# Side-chain replacements in a minibinder for a DUF3786 protein

The target is a DUF3786 domain-containing protein from a Chloroflexota bacterium, and the binder has 78 residues.

Target sequence: MTTPMREKMIAQVAAQRAALRDRDPQVLADKCGAEFQNGLFRIPFYGEMYVVTFPELKVRVEKTNKVCGLNRSAMFLYYLQTADGSPLVGKWVAFRDLPGGMFYHKAYQGYSGDRLAKAIDNHIGVFERAAKNLGGVKLDIADASFAFDALPRVRVAAMYYAGDEDFPASANVLFDESASHYLPTDALGGVGSTLVDRLTGEESKDDVE

Starting binder sequence: MKRPAVNFFFYNGLLELVEEYGAKSSDEAFDLLIEYEVIDEDGDALDEEFEDSTNAFLEYLIDRFGEDESARRWRRRR

Co-folded model of the target and the binder:
Amino acid sequence: MTTPMREKMIAQVAAQRAALRDRDPQVLADKCGAEFQNGLFRIPFYGEMYVVTFPELKVRVEKTNKVCGLNRSAMFLYYLQTADGSPLVGKWVAFRDLPGGMFYHKAYQGYSGDRLAKAIDNHIGVFERAAKNLGGVKLDIADASFAFDALPRVRVAAMYYAGDEDFPASANVLFDESASHYLPTDALGGVGSTLVDRLTGEESKDDVE
Amino acid sequence: MKRPAVNFFFYNGLLELVEEYGAKSSDEAFDLLIEYEVIDEDGDALDEEFEDSTNAFLEYLIDRFGEDESARRWRRRR
Repeated sequence: MTTPMREKMIAQVAAQRAALRDRDPQVLADKCGAEFQNGLFRIPFYGEMYVVTFPELKVRVEKTNKVCGLNRSAMFLYYLQTADGSPLVGKWVAFRDLPGGMFYHKAYQGYSGDRLAKAIDNHIGVFERAAKNLGGVKLDIADASFAFDALPRVRVAAMYYAGDEDFPASANVLFDESASHYLPTDALGGVGSTLVDRLTGEESKDDVE
Repeated sequence: MKRPAVNFFFYNGLLELVEEYGAKSSDEAFDLLIEYEVIDEDGDALDEEFEDSTNAFLEYLIDRFGEDESARRWRRRR
């Protein structure tokens, strides 16, 4: 049995699939930086390869062939649907400054930056090792910071400011200014919180199937 | 388990619901969420999987509309 909200989420994914299946898959792949070959998109997400079938638009983990749930599927379908090919800007913007970001800001900060800062707990060396293991590229910002390719055209940064006697430690997960050309703000919230999952070794429940 | 994460897809669904209805107060928004089986009459999430997402959204509603009777009752129990 499913709730009205689960039915709404299912319908949203179905609508995304309907919107995409009449599009040219090579054009979609070119705009989002994916490979399209043999009826499959191949798209890395934080270094893990996913495949999306065309025209069925089923999302699977390449290595295990496991079907993704609604949240992960919606993210990839948004990515294909939204991508316009815009280049990286090279400027970091905060989540609250994304379109409609204020509606999500407290939840996003709590489940991204605040969670990261708490997990690091001034152990910068642990953070730096985790970031490098995830393929992060060191930035020269904050007390420690790294950039990640979340998706081929979506860059995310984790920035950490150590605490002192007067102020607690803090962290932020930011986006390249071009990110809204590739994902709506709610999906970017999930992308940002997933970075923290991967950096801390925590796994959220984002698949509901 | 470590900290549960907010499902922003679900959260956006709640936001769309409240915006589409045109709720003007916390009481109206809570009533709507009760009708859609998101929360019970005490404001407790009915779907355990989305408890963190639901609570985050209720905090947003209170920040947006202020504390009405439903919001005060829910927060007092927290």

The site is mostly helical. It includes the target's Met5 and Met9, an aromatic stretch at Phe103, Tyr104, Tyr108 and Tyr111, and charged residues such as Arg6, Lys106 and Asp186. The binder meets it with its first and third helices and several loops.

All structures and outcomes here are computed predictions, untested by experiment. Replacements are always in the binder, and each mutant is compared with the parent sequence, meaning the best design so far.

## 1. What does A5K do in the opening loop?

Result: The mutant ranks worse. The binder's Ala5 only grazes the target's Tyr111 and Ser204, whereas lysine forms a salt bridge with its Asp197. That pairing looks favorable, so the contacts do not explain the decline.

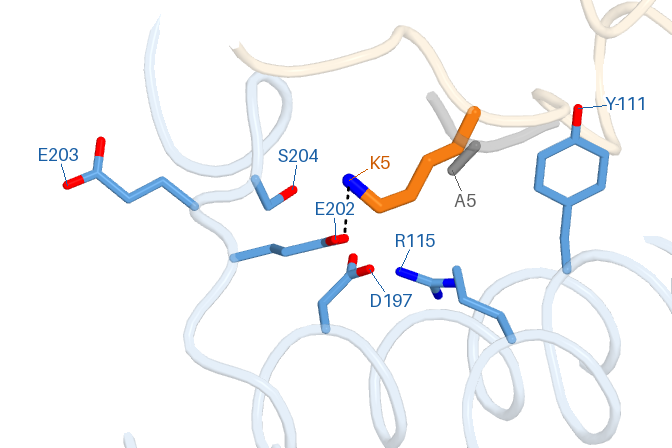
A5K near the target's Tyr111, Asp197 and Ser204, with the old side chain gray, the new one orange and target residues blue. Here and below, any dashes link polar atoms that lie close in one sampled model; only those that persist from model to model count as bonds in the text.

## 2. How do F10V, E49D and A56Q fare together?

Result: They rank worse, and the binder adopts a different pose. In helix 1, Phe10 lies against the target's Met5 and Met9, but the smaller valine meets Tyr104 instead. Shortening loop residue Glu49 to aspartate loses the salt bridge to target Arg6. In helix 3, Gln56 hydrogen-bonds to the target's Thr2 and Met5 backbone, which apparently does not compensate.

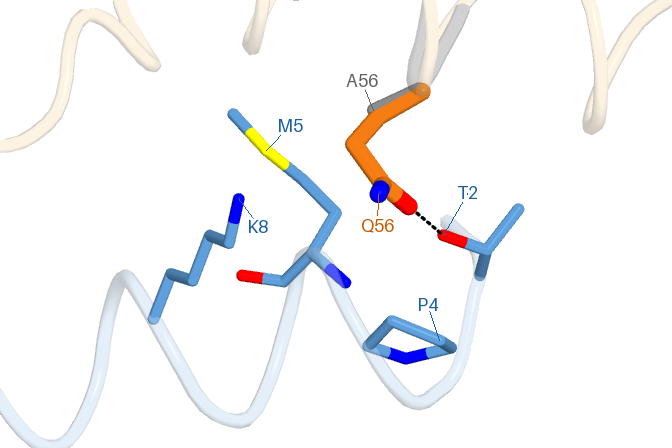
A56Q beside the target's Thr2 and Met5, with the old binder laid onto the new pose.

## 3. What if F10Y is paired with Y60F?

Result: This mutant ranks better and becomes the parent sequence. The binder gains a hydroxyl in helix 1 and loses one in helix 3. Tyr10 still rests on the target's Met5 and Met9, and Phe60 on its Phe103. Both rings keep their nonpolar partners, leaving no clear cause for the gain and no way to credit either replacement alone.

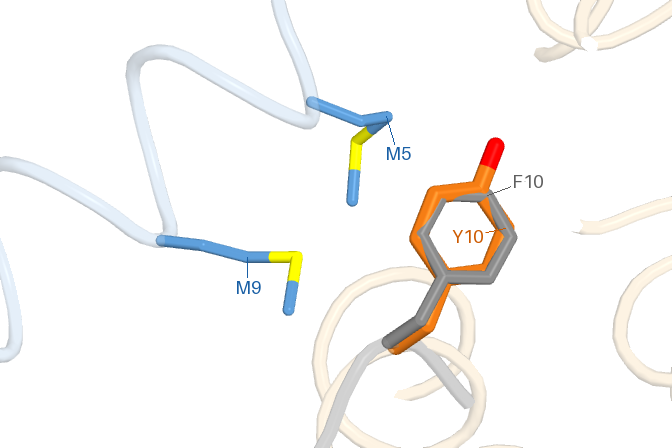
F10Y with the target's Met5 and Met9.

## 4. What follows from K2E, E37F and A56G?

Result: The design ranks far worse and sits differently on the target. Reversing the charge at binder loop position 2 loses contact with target Lys205. Loop residue 37 moves from the target's Pro4 to its Lys106, and Gly56 only brushes its Thr2. Glycine may also loosen helix 3, but the three effects cannot be separated.

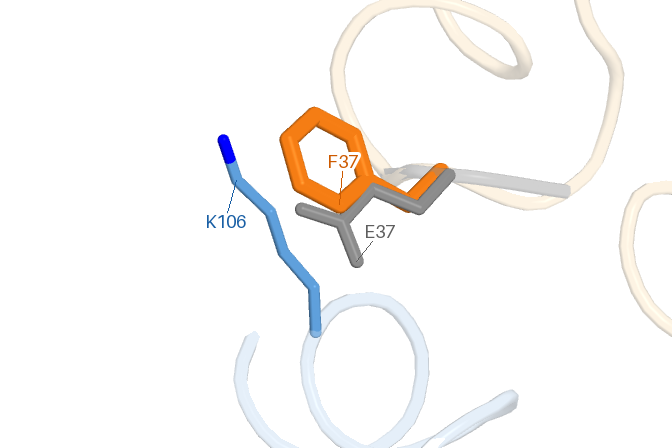
E37F by the target's Lys106, with the old binder superimposed on the new pose.

## 5. How does the opening loop respond to P4Q?

Result: The mutant ranks far worse, with no reliable placement on the target. The binder's Pro4 makes only slight contact with target Tyr111, so lost packing explains little. Proline restricts the backbone, and that stiffness may matter in this version of the loop.

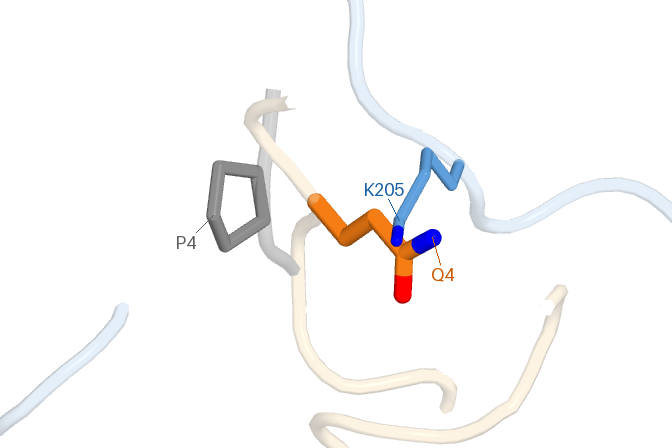
P4Q near the target's Lys205, with the mutant laid onto the parent's pose.

## 6. What is the effect of F8S in helix 1?

Result: It ranks far worse, and no dependable binding pose emerges. The binder's Phe8 nestles against the target's Ala107, Tyr108, Asp186 and Gly189. Glycine's lack of a side chain lets a ring approach closely, and small, polar serine probably leaves that space unfilled.

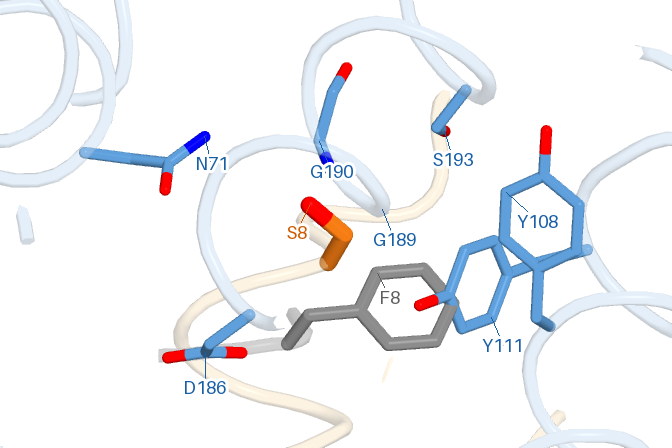
F8S among the target's Tyr108, Asp186, Gly189 and Gly190.

## 7. What happens with R3K and F50V, both in loops?

Result: The pair ranks far worse, leaving the binder's position uncertain. Its Arg3 forms salt bridges with the target's Asp197 and Glu202, despite the like charge of nearby Arg115. Its Phe50 lies on the target's Arg6 and Met9. Lysine lacks arginine's broad hydrogen-bonding group and valine lacks the ring's reach, so either could be responsible.

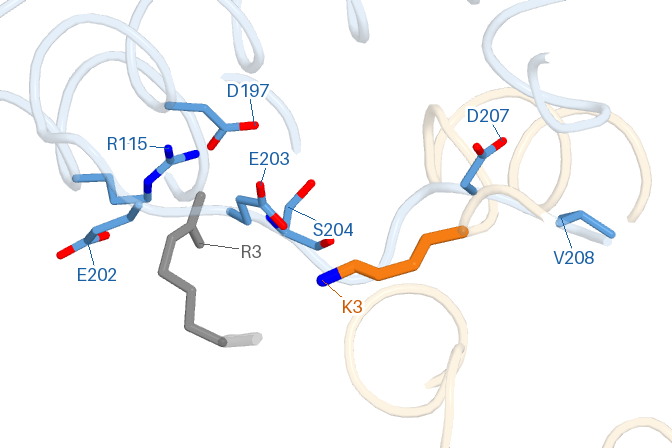
R3K near the target's Arg115, Asp197 and Glu202, with the mutant placed in the parent's pose.

## 8. How does the loop behave with P4Q, A5K and N7S combined?

Result: The combination ranks better, and all three replacements enter the parent sequence. The binder's Gln4 and Lys5 touch the target only lightly, around Tyr111. At position 7, asparagine's glancing contacts give way to a serine hydrogen bond with target Asn71.

That bond is a plausible contributor, since P4Q and A5K each ranked lower alone, but N7S is not tested by itself. A replacement's effect can evidently depend on its neighbors.

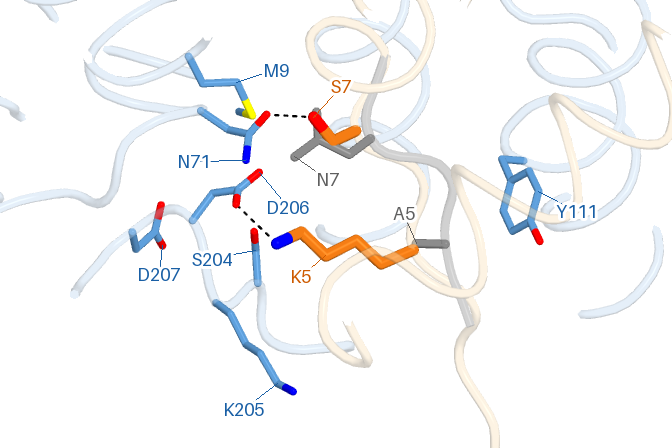
A5K and N7S with the target's Asn71, Tyr111 and Ser204.

## 9. What do F8Y and G13L do to helix 1?

Result: The mutant ranks about the same, so the parent sequence stays. The binder's Tyr8 keeps much of the old ring's packing and hydrogen-bonds to target Ser193, though it leaves Ala107. Leu13 packs against the target's Lys8 and Met9, where glycine offers almost nothing. Meanwhile binder Phe9 shifts from the target's Met75, Tyr78 and Asp186 toward Met9 and Gln12. The gains and losses may cancel.

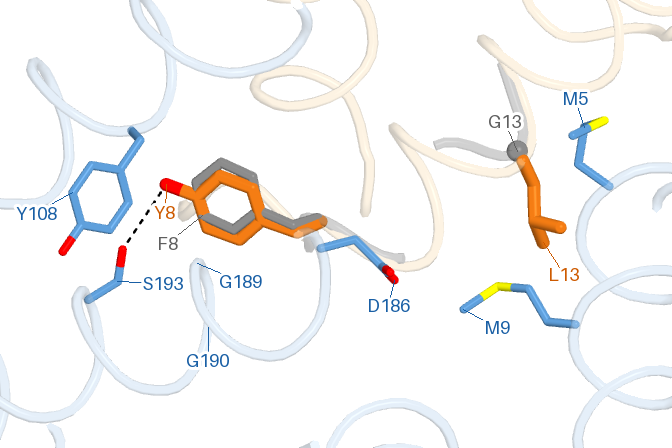
F8Y and G13L with the target's Met9, Tyr108, Asp186 and Ser193.

## 10. Where do Y10H, L15F and L46A leave the design?

Result: It ranks worse. In helix 1, His10 keeps the target's Met9 but loses Met5, while Phe15 keeps its Phe103 but loses Tyr104. Loop residue 46 gives up a faint contact with target Met1, and binder Lys5 ends up near the like-charged target Arg72. Thinner nonpolar packing is a reasonable explanation, though no single replacement can be blamed.

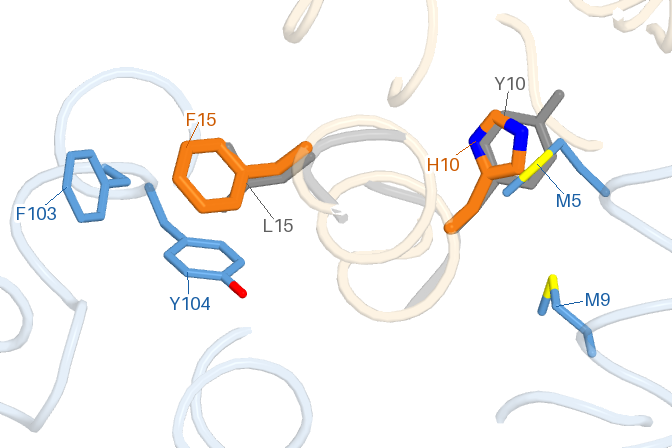
Y10H and L15F beside the target's Met5, Met9, Phe103 and Tyr104.

## 11. What comes of Q4M, F50W and F60V?

Result: This mutant ranks far worse and has no trustworthy pose. The binder's Gln4 is peripheral, but Phe50 covers the target's Arg6 and Met9, and Phe60 meets its Phe103. Tryptophan may be too bulky for the first spot, or valine too short for the second.

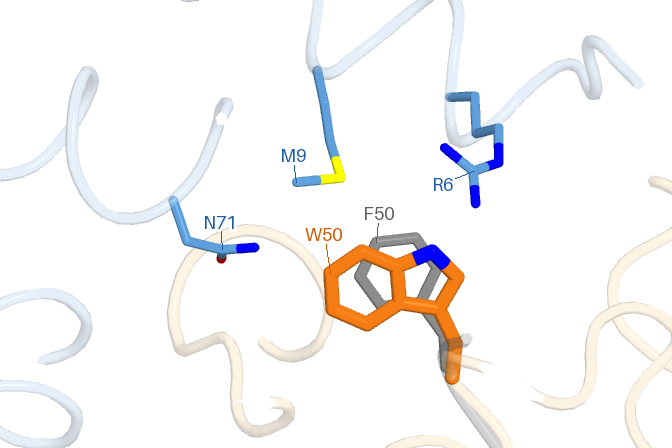
F50W near the target's Arg6 and Met9, with the mutant overlaid on the parent's pose.

## 12. How does R77S in helix 4 compare?

Result: The ranking is essentially unchanged, and the parent sequence keeps its arginine. Neither side chain makes lasting contact with the target, which fits a position away from the interface.

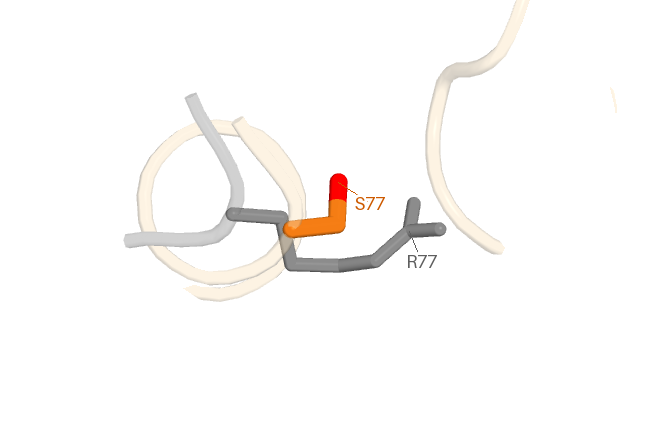
R77S, with no target residue close enough to be drawn.

## 13. What does F9Y change in helix 1?

Result: It ranks worse. The binder's Phe9 packs against the target's Asn71, Ala74, Met75, Tyr78, Asp186 and Ala187. Tyrosine retains Ala74 and Tyr78 and picks up Met9, but loses the rest, and binder Asn12 no longer hydrogen-bonds to target Asp186. The added hydroxyl may fit poorly here and displace the ring.

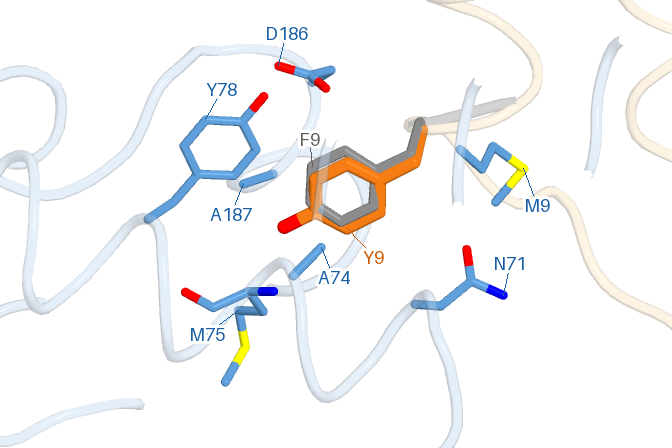
F9Y among the target's Met9, Ala74, Tyr78 and Asp186.

## 14. What about S7Q, F9T and N12H together?

Result: They rank far worse, with no convincing arrangement of the two chains. In the parent sequence, Ser7 hydrogen-bonds to the target's Asn71, and Asn12 to its Tyr104 and Asp186. Larger side chains may spoil that geometry, while threonine offers much less nonpolar surface than Phe9. Any of these could contribute.

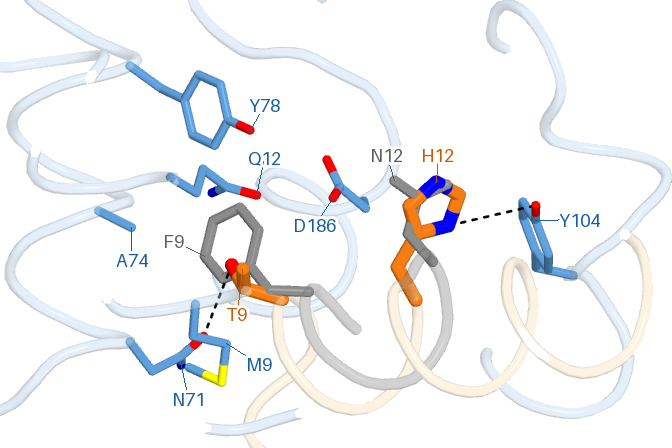
F9T and N12H with the target's Ala74, Tyr78, Tyr104 and Asp186.

## 15. How does helix 1 take F9A and L14I?

Result: The mutant ranks worse. The binder's Ala9 only skims the target's Met9, Asn71 and Asp186, and Ile14 has just a light contact with its Met5, where leucine packs properly. The hydrogen bond from binder Asn12 to target Asp186 also disappears. Binder Val38 gains contact with target Met5 and Lys5 pairs with target Asp197, but these seem insufficient.

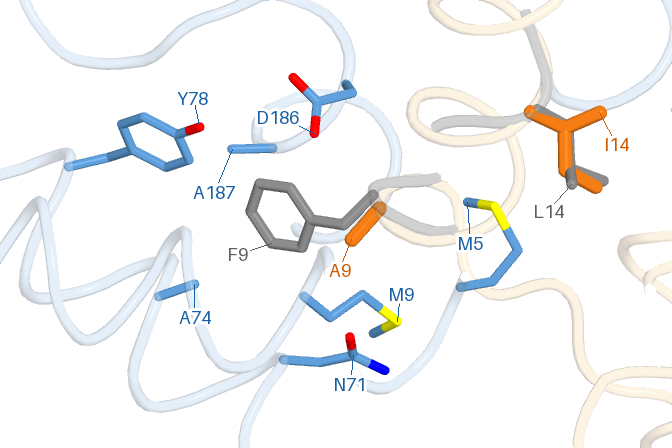
F9A and L14I near the target's Met5, Met9, Asn71 and Asp186.

## 16. What does F9S do by itself?

Result: Serine ranks far worse, and the binder cannot be placed with confidence. It removes the ring that lies against the target's Ala74, Met75 and Tyr78. Since the alanine mutant retains a pose, size is probably only part of the cause. A polar hydroxyl may also be unwelcome, consistent with the tyrosine and threonine mutants.

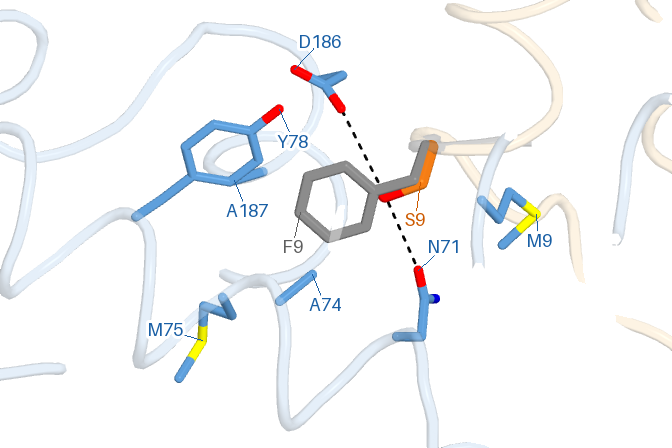
F9S beside the target's Ala74, Met75 and Tyr78.

## 17. What is the outcome of Y11Q with Y36I?

Result: The design ranks far worse and lacks a credible pose. The binder's Tyr11, in helix 1, hydrogen-bonds to the backbone of target Phe103 and packs on Tyr104 and Ala107. Glutamine can form hydrogen bonds but has no ring. Tyr36, in helix 2, only grazes target Pro4, making Y11Q the likelier cause, although Y36I could disturb the binder's fold.

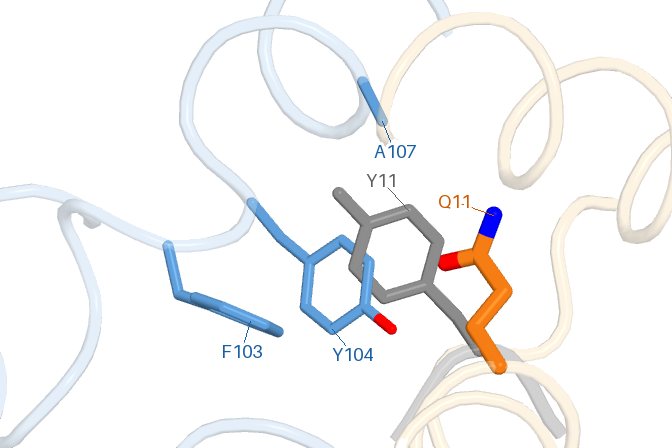
Y11Q with the target's Phe103, Tyr104 and Ala107.

## 18. What does G13L do by itself?

Result: It ranks better and is carried forward. Glycine scarcely reaches the target's Met5 and Lys8, whereas leucine packs against its Lys8 and Met9. Leucine also favors a helix more than glycine does, and both effects may help.

Elsewhere, binder Lys5 forms a salt bridge with target Asp197, and Phe8 gains target Tyr104. Binder Phe9 trades the target's Met75, Tyr78 and Asp186 for Met9. Comparison with mutant 9, made from the same parent sequence, suggests that F8Y offsets the benefit of G13L despite its added hydrogen bond.

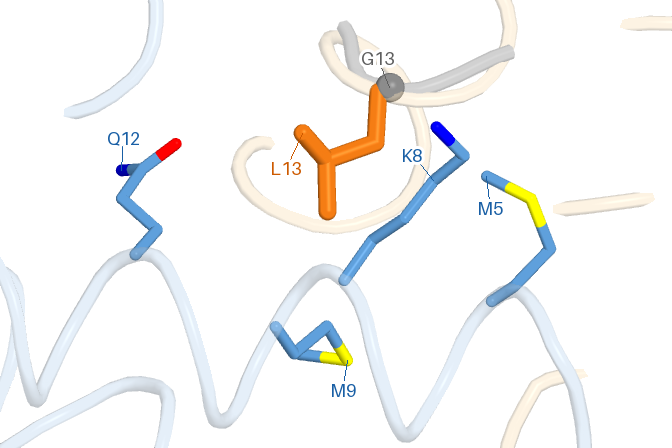
G13L with the target's Met5, Lys8, Met9 and Gln12.

## Which design is best overall?

Mutant 18 ranks far better than the starting binder, and its interface is predicted with confidence. It carries P4Q, A5K, N7S, F10Y, G13L and Y60F.

Final binder sequence: MKRQKVSFFYYNLLLELVEEYGAKSSDEAFDLLIEYEVIDEDGDALDEEFEDSTNAFLEFLIDRFGEDESARRWRRRR

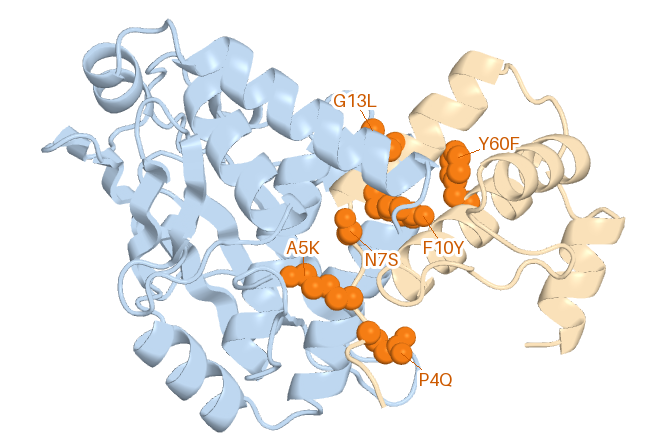
The final complex, with the target pale blue, the binder pale orange and side chains that differ from the start shown as orange spheres.

## What does this target want from a binder?

The predictions favor a largely aromatic and nonpolar first helix. Phenylalanine is preferred at binder position 8, against the target's Tyr108 and Gly189, and at 9, against its Met9 and Ala74. The binder's Tyr10, Leu13 and Leu14 cover the target's Met5, Lys8 and Met9, while Tyr11, Leu15 and Phe60 meet the patch around its Phe103 and Tyr104. Binder Phe50 adds a ring over the target's Arg6 and Met9. Support for several of these positions comes only from combined replacements.

Polar contacts complete the modelled interface. The binder's Ser7 and Asn12 hydrogen-bond to the target's Asn71 and Tyr104, respectively. Acidic binder residues 47 and 49 pair with target Arg6, residues 59 and 63 with target Lys106, and binder Lys5 with target Asp197.

The predictions argue against small polar residues at binder positions 8 and 9, added hydroxyls on those two rings, and combinations that remove the rings at 10, 11, 50 or 60. They favor keeping Gln4, Lys5 and Ser7 as a set, and show that a new salt bridge or hydrogen bond does not by itself ensure a better design.